User: The target is an orphan protein from Pseudoalteromonas tunicata, possibly just one domain: MSIAMASVMFCFNNLNKLQALTLQREVQSARYLQQNSTTQSPALFSGQIPLYEGQIDDIISFFIKQQLSVEQCQIVISGQKLQSSDGSTEPTVLPVPNIVNHMLKHIDCTLIIER
The starting binder is a nanobody: EVQLVESGGGLVQAGGSLRLFCAASGFTVSSYYMAWLRQAPGKRREWVALILISGRIDYADSVKDRFTISRDNAKNTVSLQMNSLKPEDTAIYFCARISLRKDNLWGQGTQVTVSS

Co-folded model of the target and the binder:
């Protein structure tokens, strides 16, 4: 059994353009990308923030100042595969990164595990 | 029972000062994100000042250097000192306990009117 090395992102979804630009300005290392096509709908953006302890205050401040909803928020854990090479159906053990536990003390948001 | 009670609003001349108070009961103010927001007639509610659990303070650009948020843990209150008031500061001011895990808690609001 191997322990995955995970990267952790905090994401704000469904931001308008002004909010996305504000996020990039106010939260260190934040980036954004467009979520939807450039049709007649208003453009919506996903703000993506590498989650470190030092960014929790910035993230919380942005959430409050922009009056966002927790449904717009996700913690995304991405990592190397945690799979047996023999195709076993054994459960994969993923220790929860400490930063995820710290962030979840502040916000009841969706936790997504990508692979 | 948890609640927030605002006080200190009123009528003041431009250039004057006013201090708002927010008394909390049923919870400890230092354990939550606390904010002042305001809503002027016909406008969206806007944040004014924020104090984080860490003690970090943020202000809206329009009030920076004129307003000061503080909390008094012994009295379990949050206050907003407002100096150099302008007619544009006229609004209903709300104290809020912000939670990203539960519903926000709001006070009733206190009217601040700044005359020319």
Where do they meet?

Model: On a largely helical site. Every structure and binding outcome here is computed rather than measured. Numbering runs sequentially along each chain, not by an antibody scheme.

In the binder's CDR1, Y33 rests on target I60 and I64 and hydrogen-bonds to H106. In CDR2, L50 covers target S61 and I64, L52 and S54 meet target D57, R56 forms a salt bridge with target D58, and the binder's own D58 hydrogen-bonds to target S61. In CDR3, I98 touches target I64, while L100 and R101 together cover target I60, F63 and the stretch from K105 to D108. Framework R45 and W47 meet target Q67 and K65, respectively.

User: With that as the reference, does Y33M+L52Y+R56Y+R101F show enhanced affinity?

Model: No, predicted affinity is greatly diminished. The candidate has no reliable placement on the target, so its contacts are unknown. Removing the arginines that paired with target D58 and D108 plausibly contributes.

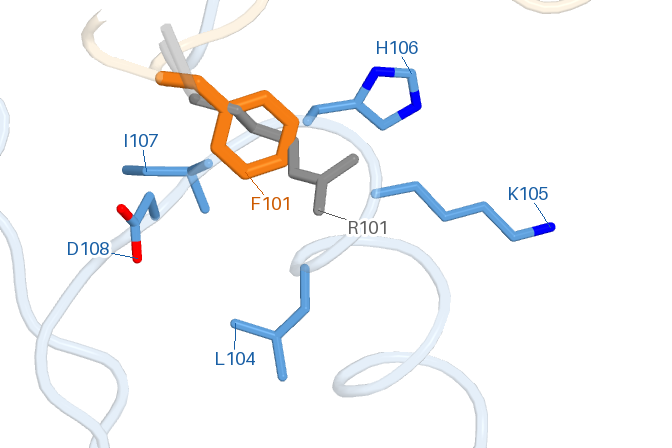
R101F near target K105, H106 and D108, with the old side chain gray, the new one orange and target residues blue. Throughout, dashed lines are the polar contacts of just the one model drawn; the discussion ignores those that don't recur across predictions.

User: What happens to binding with Y33R?

Model: It is predicted to deteriorate. Like tyrosine, arginine lies against target I60 and I64 and hydrogen-bonds to H106, so the contacts do not explain the drop. A charge beside those hydrophobic isoleucines may be costly.

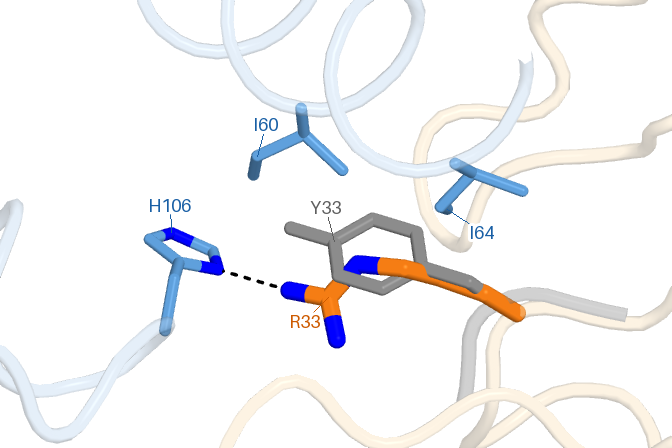
Y33R with target I60, I64 and H106.

User: What is the expected effect of L50D+D58H?

Model: It is expected to diminish binding. Binder D50 keeps leucine's contact with target I64 but loses S61, and binder H58 touches that serine without the former hydrogen bond. A carboxylate against isoleucine is probably unfavorable, though either substitution could be responsible.

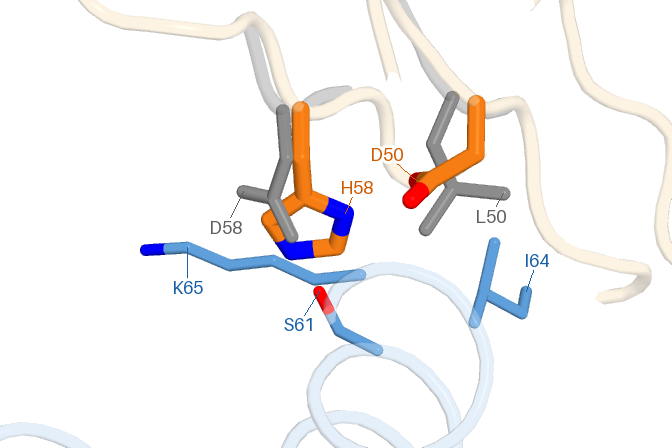
L50D+D58H with target S61, I64 and K65.

User: Does Y33T+L52V+I98R+L100M enhance affinity over the reference?

Model: No, modelled affinity falls sharply. Binder M100 reaches beyond leucine's contacts to target residues including F10, F12 and C73. However, binder T33 loses the hydrogen bond to target H106, and R98 brings a charge against target I64. These costs may outweigh the wider packing.

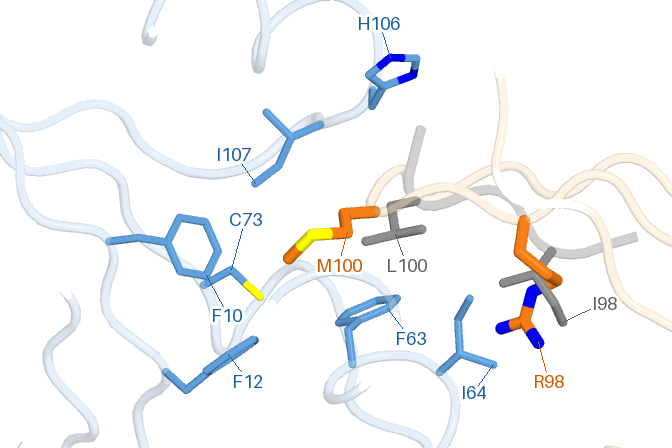
L100M+I98R with target F10, F12, F63, I64 and C73.

User: What happens when the binder carries Y33T+S54K?

Model: Predicted binding deteriorates badly. Binder K54 gains a salt bridge to target E53 and now bonds to D57 through its backbone. Binder T33 only grazes target I60 and I64 and loses H106, suggesting that threonine is too short here.

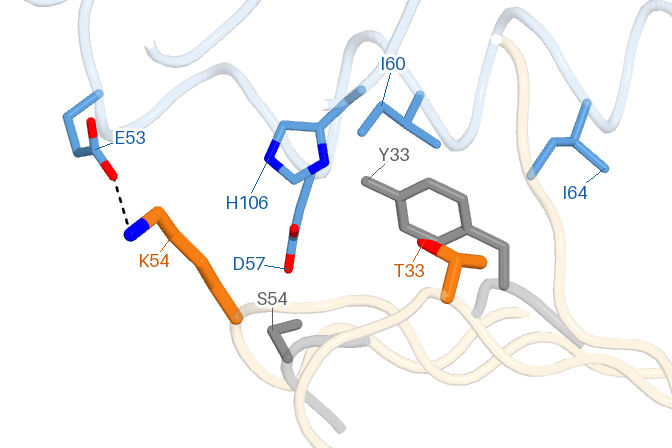
Y33T+S54K with target E53, D57, I60, I64 and H106.

User: What should I expect from L52K+R101N?

Model: Expect greatly diminished binding. Binder K52 stays on target D57 and adds a hydrogen bond to S61, while binder N101 trades the salt bridge with target D108 for a bond to its backbone. Binder Y33 and L100 lose their bonds to target H106 and D108, so a looser hold on that stretch may contribute.

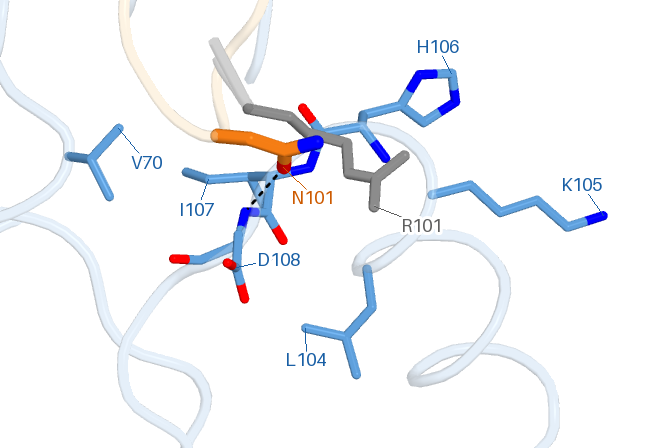
R101N with target K105, H106, I107 and D108.

User: Does Y33H show enhanced affinity?

Model: Yes, predicted affinity is enhanced, and this candidate becomes the reference. Histidine keeps the packing on target I60 and I64 without tyrosine's hydrogen bond to H106, and binder R56 adds packing against target D58. The smaller polar ring may fit more comfortably, though the contacts offer no clear explanation.

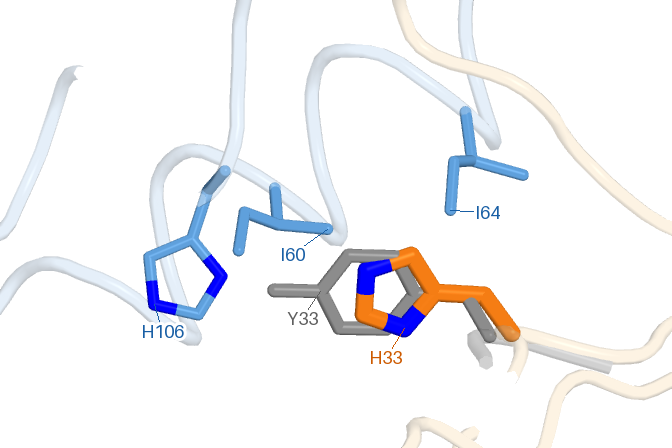
Y33H with target I60, I64 and H106.

User: What happens on adding D58Q+R101N?

Model: Binding is predicted to deteriorate. Binder Q58 hydrogen-bonds to target K65 instead of S61, and binder N101 bonds to the backbone of target D108, whereas the reference's arginine reaches that of target L104. Binder R56 also loses its packing on target D58. Neither substitution can be singled out.

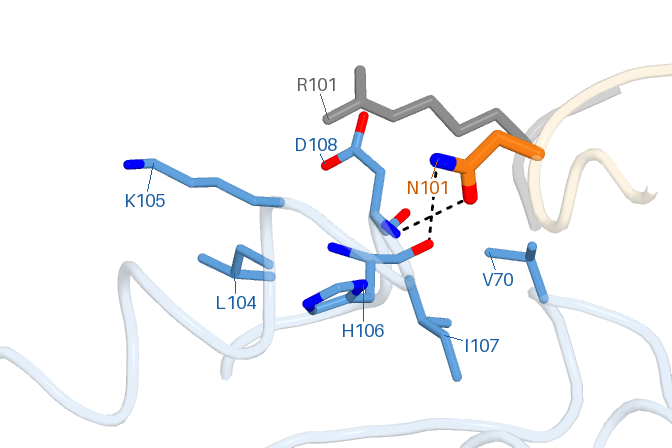
R101N with target L104, H106 and D108.

User: What is the expected effect of S54T+R56W?

Model: It is expected to diminish binding greatly. Binder T54 preserves the hydrogen bond to target D57. Binder W56 lies on target D57 and S61 but cannot replace arginine's salt bridge to target D58. Losing a positive charge beside this acidic pair is the likelier cause.

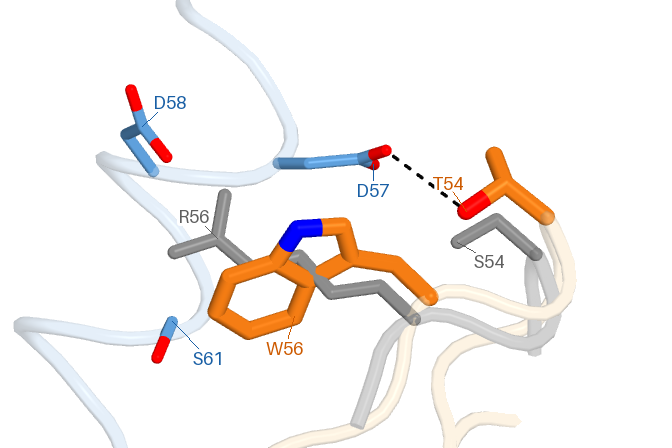
R56W+S54T with target D57, D58 and S61.

User: Does L52M+R56K+I98D+R101I improve on the reference's affinity?

Model: No, computed affinity is far lower, and the binder shifts position. Its K56 and I101 find no stable partners, and M52 keeps target D57 but loses I60. Binder D98 hydrogen-bonds to target H106, yet puts a charge against I60 and I64. That mismatch and the lost salt bridge to target D58 may both matter.

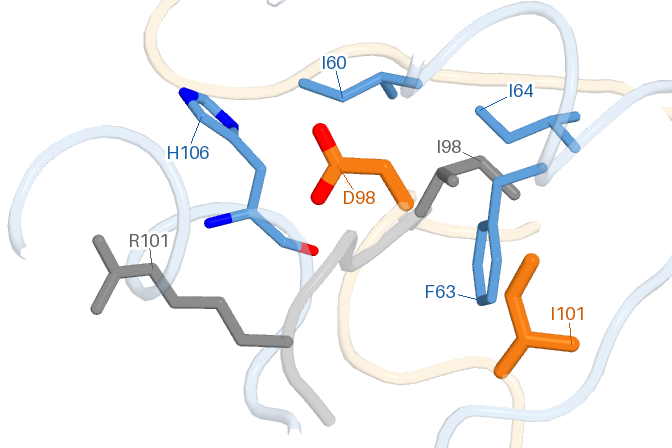
I98D+R101I with target I60, F63, I64 and H106, the old binder overlaid on the new pose.

User: What happens to binding with I98F?

Model: It is predicted to stay about level, so the reference is unchanged. Phenylalanine rests on target I64 as isoleucine does, suggesting room for a larger hydrophobic group. Nearby, binder L100 loses target I60, and binder R101 loses its bond to the backbone of target L104.

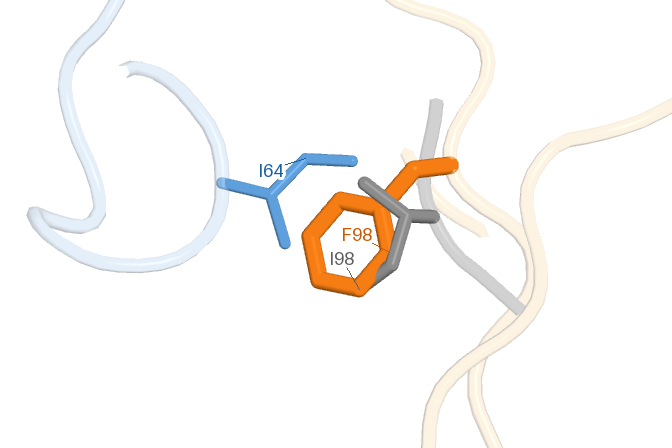
I98F with target I64.

User: What should I expect from S99G+L100V+R101T+N104H?

Model: Expect enhanced binding, making this the reference. Binder V100 leaves leucine's contacts with target I60, F63 and I107 for H106 and D108, pairing backbone to backbone with the latter. Binder T101 stays against target D108, while G99 and H104, at previously unengaged positions, brush target F63. Binder H33 gains a hydrogen bond to target H106 but loses I64. Glycine and smaller side chains may let CDR3 settle better, though the gain belongs to the whole set.

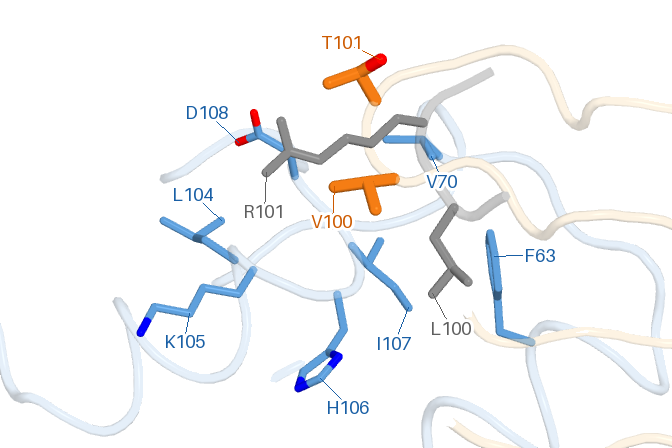
L100V+R101T with target F63, H106, I107 and D108.

User: Does L50M+S54M+R56Q+T101S show enhanced affinity?

Model: No, predicted affinity is diminished. Binder M50 loses target K65, M54 loses the hydrogen bond to target D57, and Q56 gives up the salt bridge to target D58. Binder S101 still touches target D108, so the CDR2 losses seem the likelier explanation.

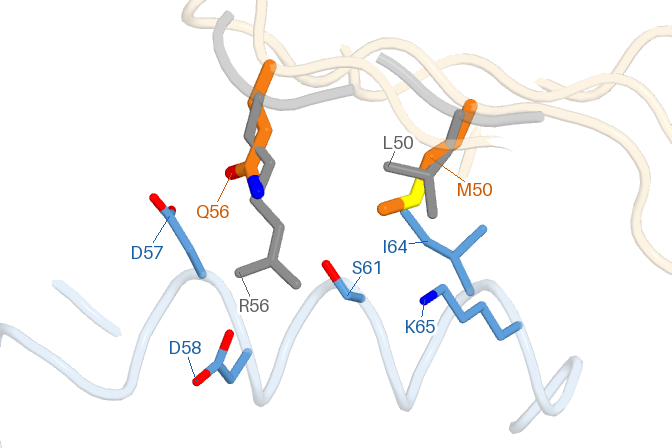
L50M+R56Q with target D57, D58, S61, I64 and K65.

User: What happens when the binder carries D58S?

Model: Modelled binding deteriorates. In this reference, binder D58 forms a salt bridge with target K65, which the short, neutral serine hardly reaches. Binder L50 also loses target S61. As a lone substitution, this supports a role for the charge pair.

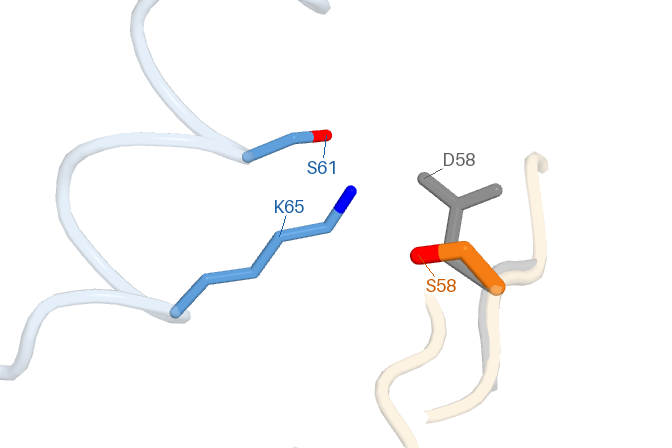
Binder D58S with target S61 and K65.

User: What is the expected effect of H33P+G99S+V100L+D103E?

Model: It is expected to diminish binding greatly. The pose moves, and binder P33 cannot hydrogen-bond to target H106. Binder L100 reaches target F10, I60, F63 and I107 but gives up the backbone pairing with D108, while binder S99 and E103 make only glancing contacts. Extra hydrophobic contact apparently fails to compensate.

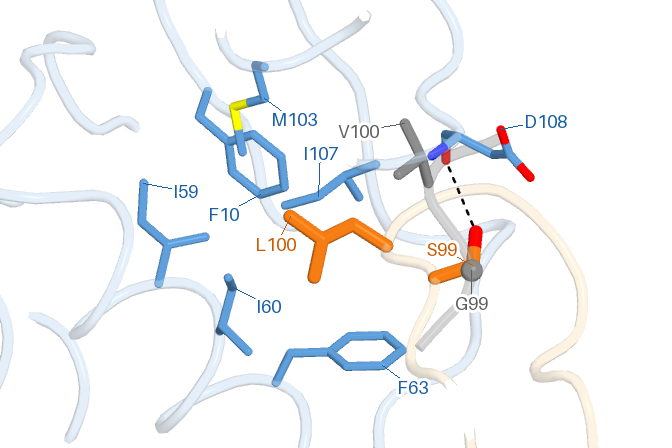
V100L+G99S with target F10, I60, F63, I107 and D108, the old binder overlaid on the new pose.

User: Does S54Y enhance affinity over the reference?

Model: No, it is predicted to diminish it. Serine hydrogen-bonds to target D57, whereas tyrosine lies against target H106 instead. Both have a hydroxyl, but the long aromatic side chain probably cannot place it where the aspartate can use it.

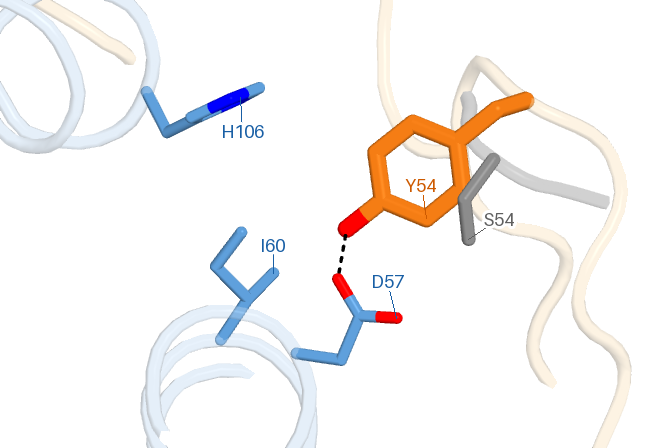
S54Y with target D57, I60 and H106.

User: What happens to binding with H33N+I98F?

Model: It is predicted to improve, and this candidate becomes the reference. Binder N33 retains the packing on target I60 and the bond to H106, and binder F98 covers target F63 and I64 as isoleucine did. Backbone pairing with target D108 passes from binder V100 to G99, binder I53 gains target H106, and R45 adds a bond to target Q67. I98F alone was neutral in an earlier reference, so the gain may reflect asparagine, the altered CDR3 surroundings or the combination.

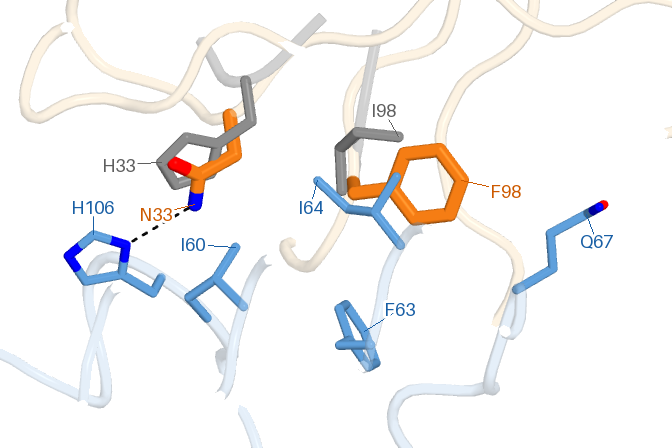
H33N+I98F with target I60, F63, I64, Q67 and H106.

User: What should I expect from N33S+T101V?

Model: Expect diminished binding. Binder S33 only skims target I60, I64 and H106, apparently too short for asparagine's hydrogen bond. Binder V101 rests on target D108, where threonine only brushed V70, and neighboring binder K102 loses its backbone bonds to target S69 and V70. Either loss could matter.

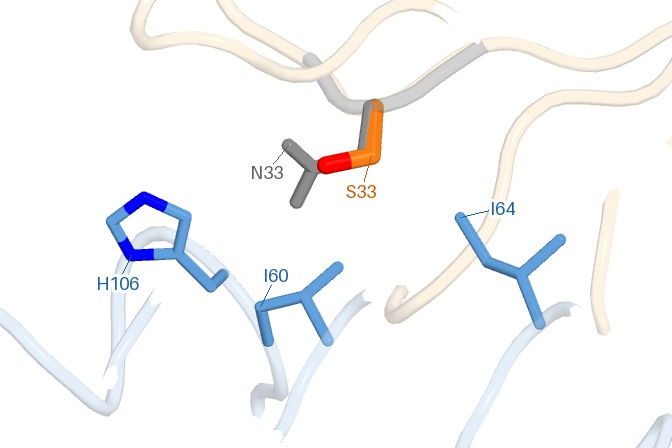
N33S with target I60, I64 and H106.

User: Which design is best overall?

Model: The one carrying Y33N+I98F+S99G+L100V+R101T+N104H. It has a confidently modelled interface and is predicted to bind far better than the start: EVQLVESGGGLVQAGGSLRLFCAASGFTVSSYNMAWLRQAPGKRREWVALILISGRIDYADSVKDRFTISRDNAKNTVSLQMNSLKPEDTAIYFCARFGVTKDHLWGQGTQVTVSS

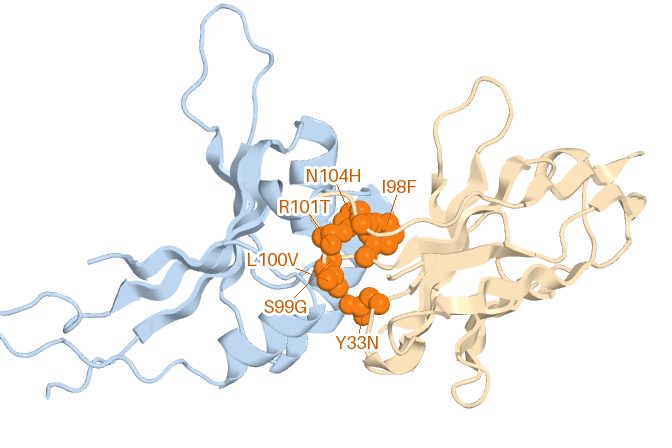
The final complex, with the target pale blue, the binder pale orange and side chains that differ from the start as orange spheres.

User: What does this target want from a binder?

Model: The predictions favor hydrophobic cover for target I60, F63 and I64, supplied by binder L50, L52 and F98. At binder position 33 they favor a medium-sized polar residue, asparagine or histidine, that can sit on target I60 and reach H106.

Around that center, they favor a small hydroxyl at binder 54 for target D57, arginine at 56 for target D58, and aspartate at 58 for target K65. Framework L37, R45 and W47 add contacts around target K65 and Q67. In CDR3, compact residues at 99 to 101 accompany backbone pairing with target D108, while binder K102 engages target S69 to E71 and binder H104 meets target F63 and L68.

The predictions disfavor candidates that put charges against the target's isoleucines, add bulk at binder 54 or remove the CDR2 salt bridges. Deeper packing from binder 100 does not rescue candidates that lose polar contacts elsewhere.